# Editing a minibinder against a TIGR04076 family protein

Our target was a TIGR04076 family protein from unclassified candidate division Zixibacteria.

Target sequence: MDYTVDITVKEIRGKGECPIGHKVGEVFHIGDGKLCQWATHTMMPFATALRFGGFVPWKETKQDEMEVSCPDPDNVVVFKLTRRPKN

Starting binder: SNLSRAEKIRLGLEAFRQAIENLLKDPEKREEYRRDRKNISPEDRRELEREIDVKARAYREMGLENAREVAEEIVYPSYALSQVFN

Backbone model:
Amino acid sequence: MDYTVDITVKEIRGKGECPIGHKVGEVFHIGDGKLCQWATHTMMPFATALRFGGFVPWKETKQDEMEVSCPDPDNVVVFKLTRRPKN
Amino acid sequence: SNLSRAEKIRLGLEAFRQAIENLLKDPEKREEYRRDRKNISPEDRRELEREIDVKARAYREMGLENAREVAEEIVYPSYALSQVFN
């Protein structure tokens, strides 16, 4: 029932206002202290749903992954969230 | 599906509300969440309000109704949940 949610930086555009720079391909987890707060909060609804086996309501398939973008027009970062069972 | 960006945000918020409800079935996490929702330092509140301003503007530009309220319903619960997510 519980999943690990991997957060991968997929794409970066804009000026980069986050105090901690992110680079494409870098993998994070909520609570590890490496994501900026605004990015964490943007992803939290979806990360929470994925962690507990929830469904993304607009997808018919590939419920184990989704993409979330930061809404800041000056700092567009696209994250890929992927869930996997805990060992 | 060809949902607009605004519709995806609204559906994501509904999924978030359901996920919070499920997470808080654990009494220890519920207690901690409620404490973190109430005990926000003035400095943290100012930072959260700045984040809400940015998100609300972005949501408004997408055509989302009640953009600031939506931003608040994402940001404040996310702040509290980040303490109990792990």

Every structure and binding effect here was predicted by computation, and none was measured in a laboratory.

## 1. S1V + A19F

Should the binder carry S1V + A19F, the prediction went, its affinity would fall sharply. The binder's Ser1 had grazed target Trp58, and Ala19, in helix 1, had rested against target Thr48. This candidate found no reliable pose, perhaps because a phenyl ring needed more room than alanine's methyl group. The starting design remained the current lead.

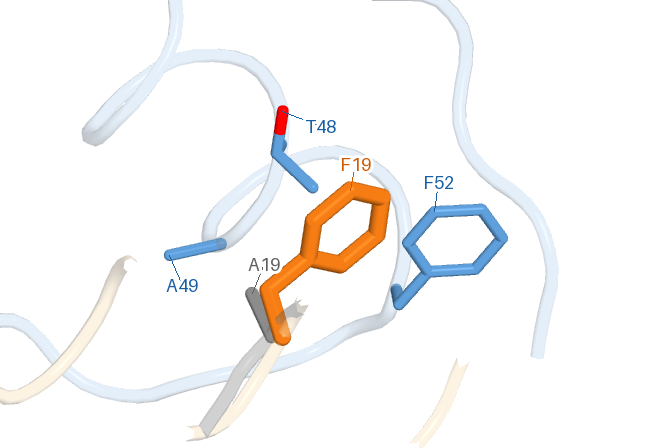
A19F overlaid on the earlier pose near target Thr48, Ala49 and Phe52, with the old side chain gray, the new one orange and target residues blue. Dashes in these pictures mark polar contacts in a single prediction; the text follows the consensus of the predictions, so the two can differ.

## 2. R50M + S82A

R50M + S82A appeared to have little effect on predicted binding and was not kept. Binder position 50 only skimmed target Trp38 as either arginine or methionine, and Ala82 stayed at the fringe of target Met44, now also brushing Ile30 and Gly31.

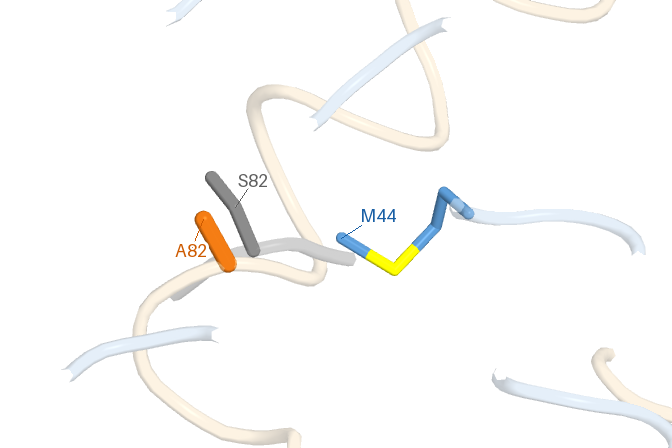
S82A beside target Met44.

## 3. F16I + K55E

Relative to the current lead, F16I + K55E seemed to disfavor complex formation in the model. The binder's Phe16 had covered target Met44 and Pro45, while its Lys55 had hydrogen-bonded to target Thr42 and the Trp38 backbone. No trustworthy pose emerged. Losing the ring could have mattered, as could replacing a hydrogen-bond donor with an acceptor.

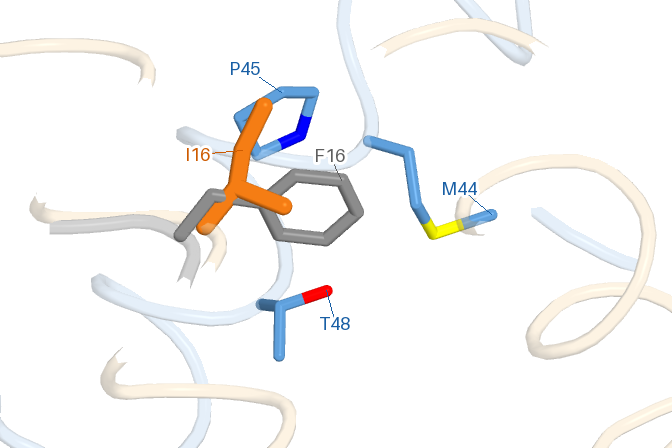
F16I overlaid on the earlier pose near target Met44, Pro45 and Thr48.

## 4. F16W + A19F + K55L

Grafting F16W + A19F + K55L onto the current lead greatly loosened its predicted grip, and the binder could not be placed with confidence. Larger rings may have crowded target Met44, Pro45 and Thr48, and leucine could not supply the hydrogen bonds of the binder's Lys55.

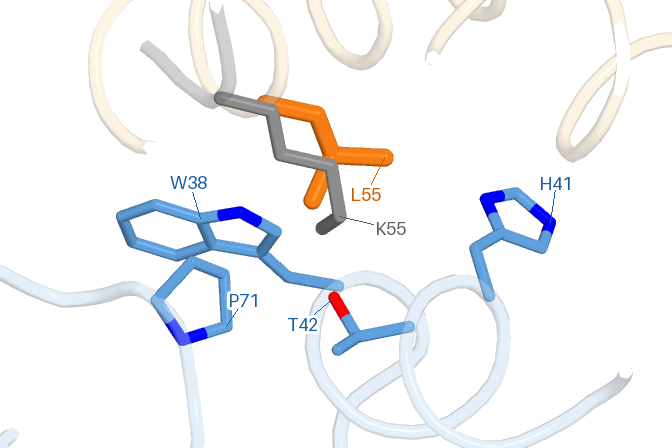
K55L with target Trp38, His41, Thr42 and Pro71.

## 5. E51R + M62K

With E51R + M62K, the binder's affinity was expected to fall. Its Glu51, in helix 3, had lain against target Trp38 and hydrogen-bonded to His41, whereas its Met62 hardly reached target Pro71. That made the charge reversal the likelier cause, though there was no dependable pose to check.

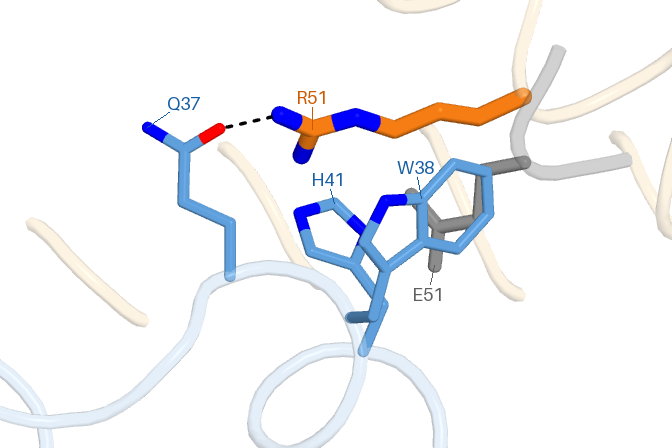
E51R with target Gln37, Trp38 and His41.

## 6. K55L + A58V

K55L + A58V appeared to leave computed binding about level, so the current lead stood. The binder's Leu55 gave up lysine's hydrogen bonds and leaned on target Trp38, while Val58 kept alanine's contact with target Pro71. So those bonds looked replaceable, which cast suspicion on the larger rings in candidate 4.

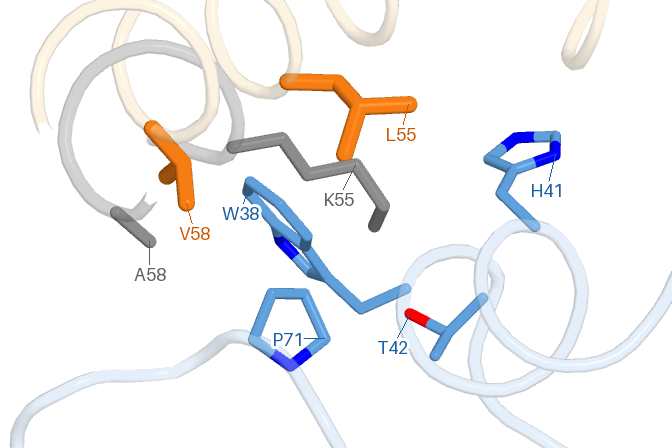
K55L + A58V with target Trp38, His41, Thr42 and Pro71.

## 7. G12F + A19G

Compared with the current lead, G12F + A19G was predicted to favor complex formation strongly. Glycine had offered almost nothing at binder position 12, but phenylalanine nestled among target Pro45, Phe46, Pro57 and Trp58, whose rings make natural partners for an aromatic side chain. Gly19 eased away from target Thr48, possibly letting helix 1 settle, and the binder's Asn22 reached target Phe52. Its Leu3 and Leu11 lost their packing against target Trp58. Both edits were carried forward, with the credit shared.

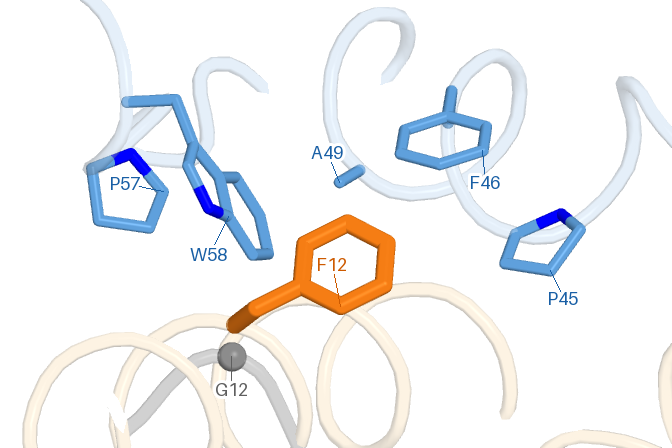
G12F among target Pro45, Phe46, Ala49, Pro57 and Trp58, with the old binder overlaid on the new pose.

## 8. G19I + S78H + N86S

Adding G19I + S78H + N86S to the current lead severely weakened its modelled grip and left no convincing pose. The binder's Gly19 had faced target Thr48 and Phe52, and Ser78, in helix 4, had sat against target Met44 and Pro45, so bulk may have fitted poorly at either site. Shortening binder Asn86 also risked its hydrogen bond to the backbone of target Ile30.

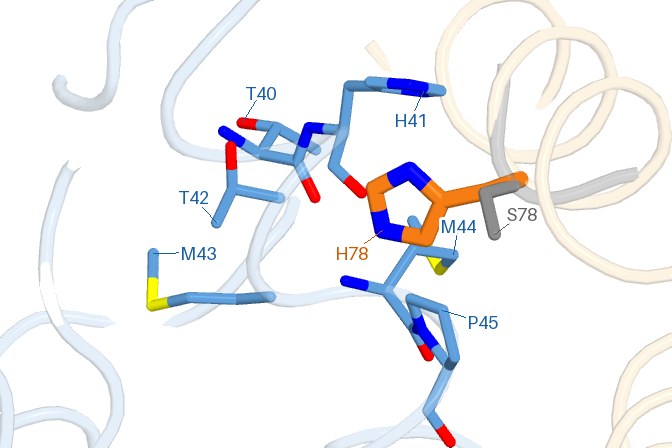
S78H overlaid on the earlier pose beside target Thr40 through Pro45.

## 9. L11Q + L81V

Should the binder carry L11Q + L81V, its predicted affinity would drop steeply. Unlike the leucine before it, binder Gln11 engaged target Pro57 and Trp58, even hydrogen-bonding to the latter's backbone. But binder position 81 traded target Met44 for Thr48, the pose shifted, and Phe12 lost target Pro57. The new bond apparently could not make up for the disturbed packing.

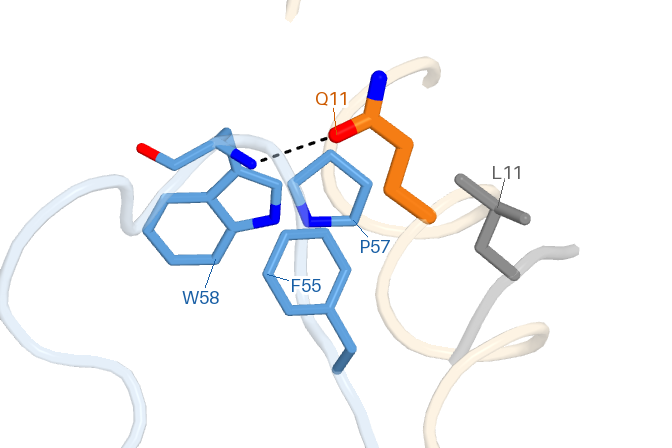
L11Q with target Phe55, Pro57 and Trp58.

## 10. K8Y + N22P + V75N

K8Y + N22P + V75N appeared to impair predicted binding badly. The binder's Lys8 had touched target Pro57, Asn22 had met target Phe52, and Val75 had grazed target His41. Proline may have disrupted helix 1, but with the pose unresolved, that was only an inference.

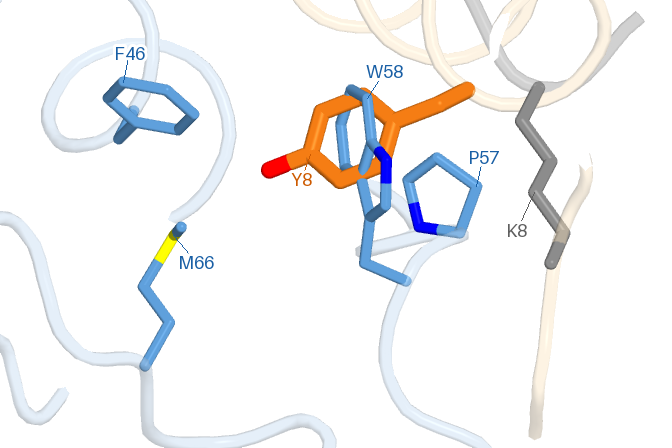
K8Y overlaid on the earlier pose near target Phe46, Pro57, Trp58 and Met66.

## 11. A15S + N22R + L23I

Relative to the current lead, A15S + N22R + L23I seemed to favor the modelled complex. Where alanine had made only glancing contact, binder Ser15 fitted against target Gly54 and hydrogen-bonded to the Phe55 backbone. The long Arg22 reached the backbone of target Met1, and both it and Ile23 preserved contact with target Phe52. Binder Lys8 also gained a bond to the backbone of target Trp58. Pairing up exposed backbone groups plausibly helped, and all three edits were carried forward.

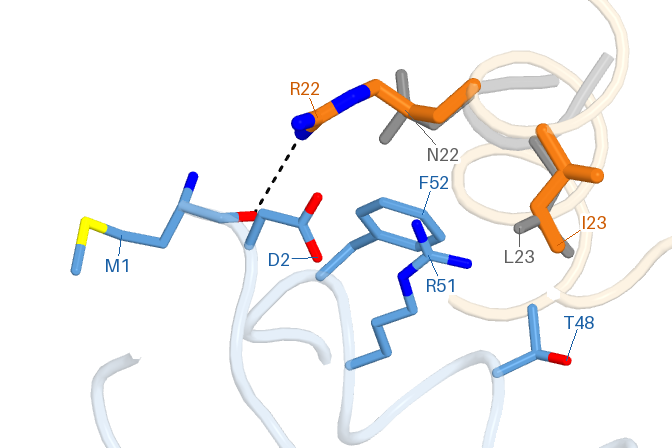
N22R + L23I with target Met1, Asp2, Thr48, Arg51 and Phe52.

## 12. N2D + I23L + Y79H

Grafting on N2D + I23L + Y79H loosened the computed grip drastically, leaving the pose uncertain. Leucine at binder position 23 had sat comfortably against target Phe52 before, so the other edits were more suspect. Binder Asn2 had been near target Glu60, which could repel aspartate. Tyr79 had bonded to target His41 through its own backbone, so the contacts said little about its ring.

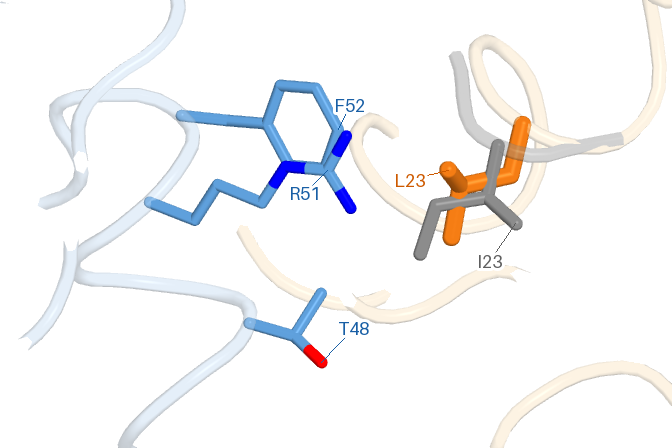
I23L with target Thr48, Arg51 and Phe52.

## 13. I9V + A58S

With I9V + A58S, affinity was predicted to fall. The binder's Ile9 had pressed against target Trp58, and the shorter valine lost that contact. Binder Lys8 also lost its hydrogen bond there. Binder position 58 had no lasting contact either way, pointing toward the missing reach at position 9.

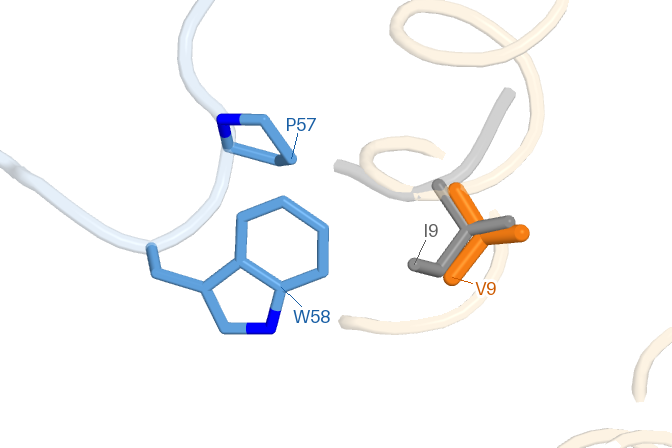
I9V with target Pro57 and Trp58.

## 14. F12T + R22Q

F12T + R22Q appeared to impair modelled binding severely. Binder Thr12 still met target Pro45 and Phe46 but no longer spanned to Ala49 and Pro57. Gln22 kept target Phe52 but lost the bond to Met1. Both replacements may simply have been too short.

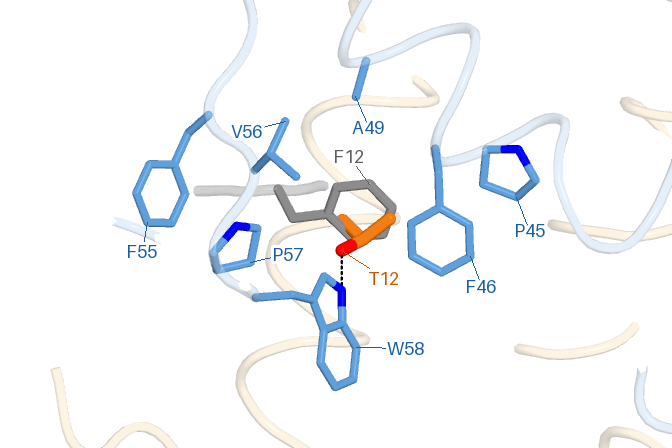
F12T with target residues including Pro45, Phe46, Ala49 and Pro57.

## 15. E21K + A58S + E72K

Against the current lead, E21K + A58S + E72K seemed to leave predicted complex formation essentially unaffected and was not adopted. None of these positions engaged the target steadily, before or after. Nearby, binder Arg22 swapped its bond to target Met1 for a salt bridge with Asp2. Notice that A58S was tolerated here, strengthening the case against I9V.

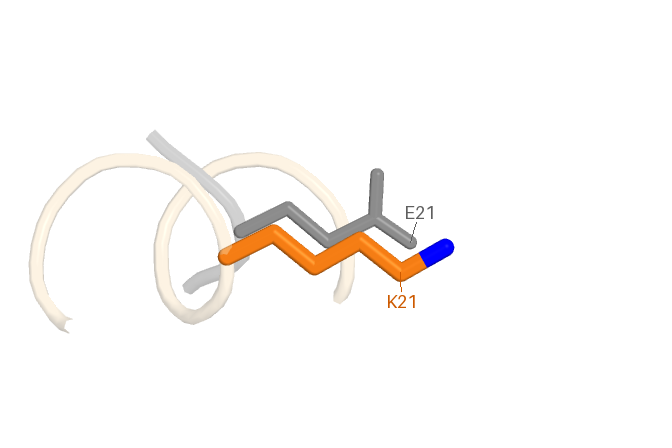
E21K, with no target residue close enough to draw.

## 16. S1K + I9Y

Putting S1K + I9Y into the current lead greatly weakened its expected grip. Binder Lys1 lost serine's hydrogen bond to target Glu60 and formed no steady salt bridge in return. Tyr9 still met target Trp58, but the binder's Leu3 and Leu11 came off target Phe55, suggesting that this whole end had been unsettled.

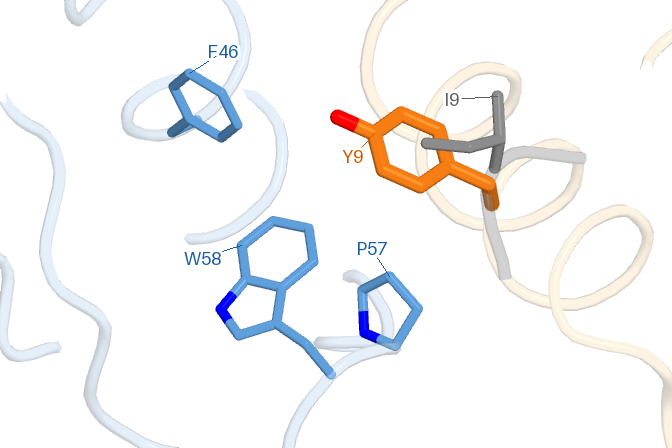
I9Y with target Phe46, Pro57 and Trp58.

## 17. E47R + E51D

Should the binder carry E47R + E51D, its computed affinity would plunge. Its Glu47 had rested on target Trp38, and Glu51 had hydrogen-bonded to target His41. No credible pose remained. Aspartate may have fallen short of the histidine, or the charge reversal at position 47 may have been unwelcome.

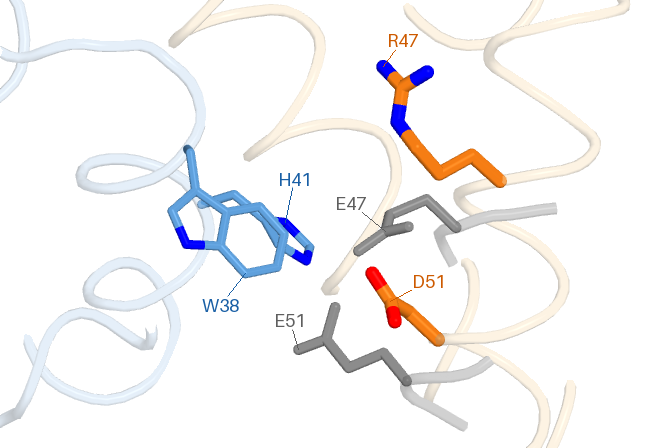
E47R + E51D overlaid on the earlier pose near target Trp38 and His41.

## 18. G19D + R22L

G19D + R22L appeared to do great harm to predicted binding. Binder Asp19 pressed against target Thr48 and Phe52, which glycine had scarcely touched, and partly burying a charge there was probably costly. Leu22 retained target Phe52, but its side chain could not hydrogen-bond to Met1.

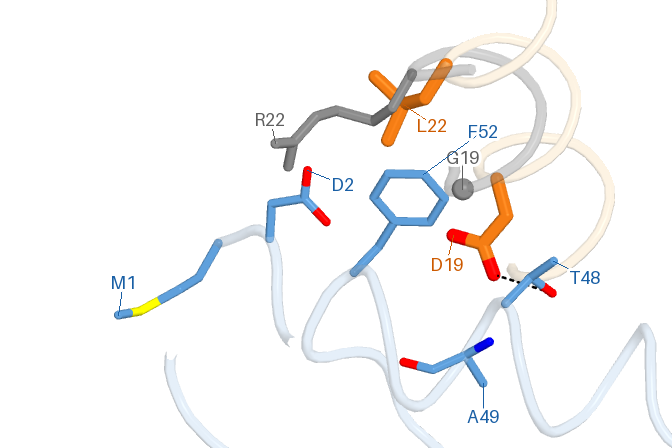
G19D + R22L with target Met1, Asp2, Thr48, Ala49 and Phe52.

## 19. F12V + I20H

Relative to the current lead, F12V + I20H seemed to disfavor the modelled complex strongly. Binder Val12 touched target Phe46, Pro57 and Trp58 but lost Pro45 and Ala49, while position 20 only skimmed target Thr48 with either residue. Being nonpolar was apparently not enough at position 12, though the histidine may have contributed.

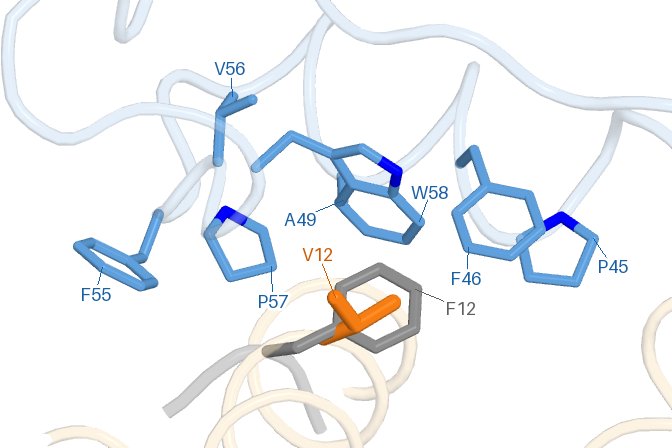
F12V with target residues including Pro45, Phe46, Ala49, Pro57 and Trp58.

## What this target wanted from a binder

The best design overall was candidate 11, which carried G12F + A15S + A19G + N22R + L23I and was predicted to bind far better than the start.

Final binder: SNLSRAEKIRLFLESFRQGIERILKDPEKREEYRRDRKNISPEDRRELEREIDVKARAYREMGLENAREVAEEIVYPSYALSQVFN

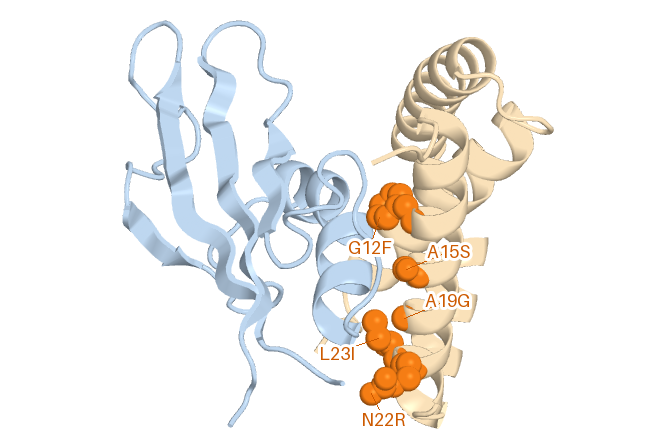
The final complex, with the target pale blue, the binder pale orange and side chains that differ from the start as orange spheres.

So what did the predictions favor? Edits always came in groups, so these lessons are inferences. Along binder helix 1, they favored an aromatic Phe12 spanning target Pro45, Phe46, Ala49 and Pro57, with Ile9 against target Trp58 and a tiny Gly19 opposite target Thr48. They also favored a small Ser15 and a long Arg22 bonding to the target's backbone, with nonpolar Phe16 and Ile23 covering target Pro45 and Phe52, respectively.

Elsewhere, they favored keeping the binder's Glu51 within reach of target His41, and its Ser78 and Leu81 against target Met44. Binder Phe85, never edited, covered a broad patch including target Ile30, Met44 and Arg51.

The predictions argued against shrinking position 12, resizing position 9, adding bulk or charge at 19, and shortening Glu51 or reversing its charge. They favored new hydrogen bonds when the binder stayed seated on its nonpolar contacts.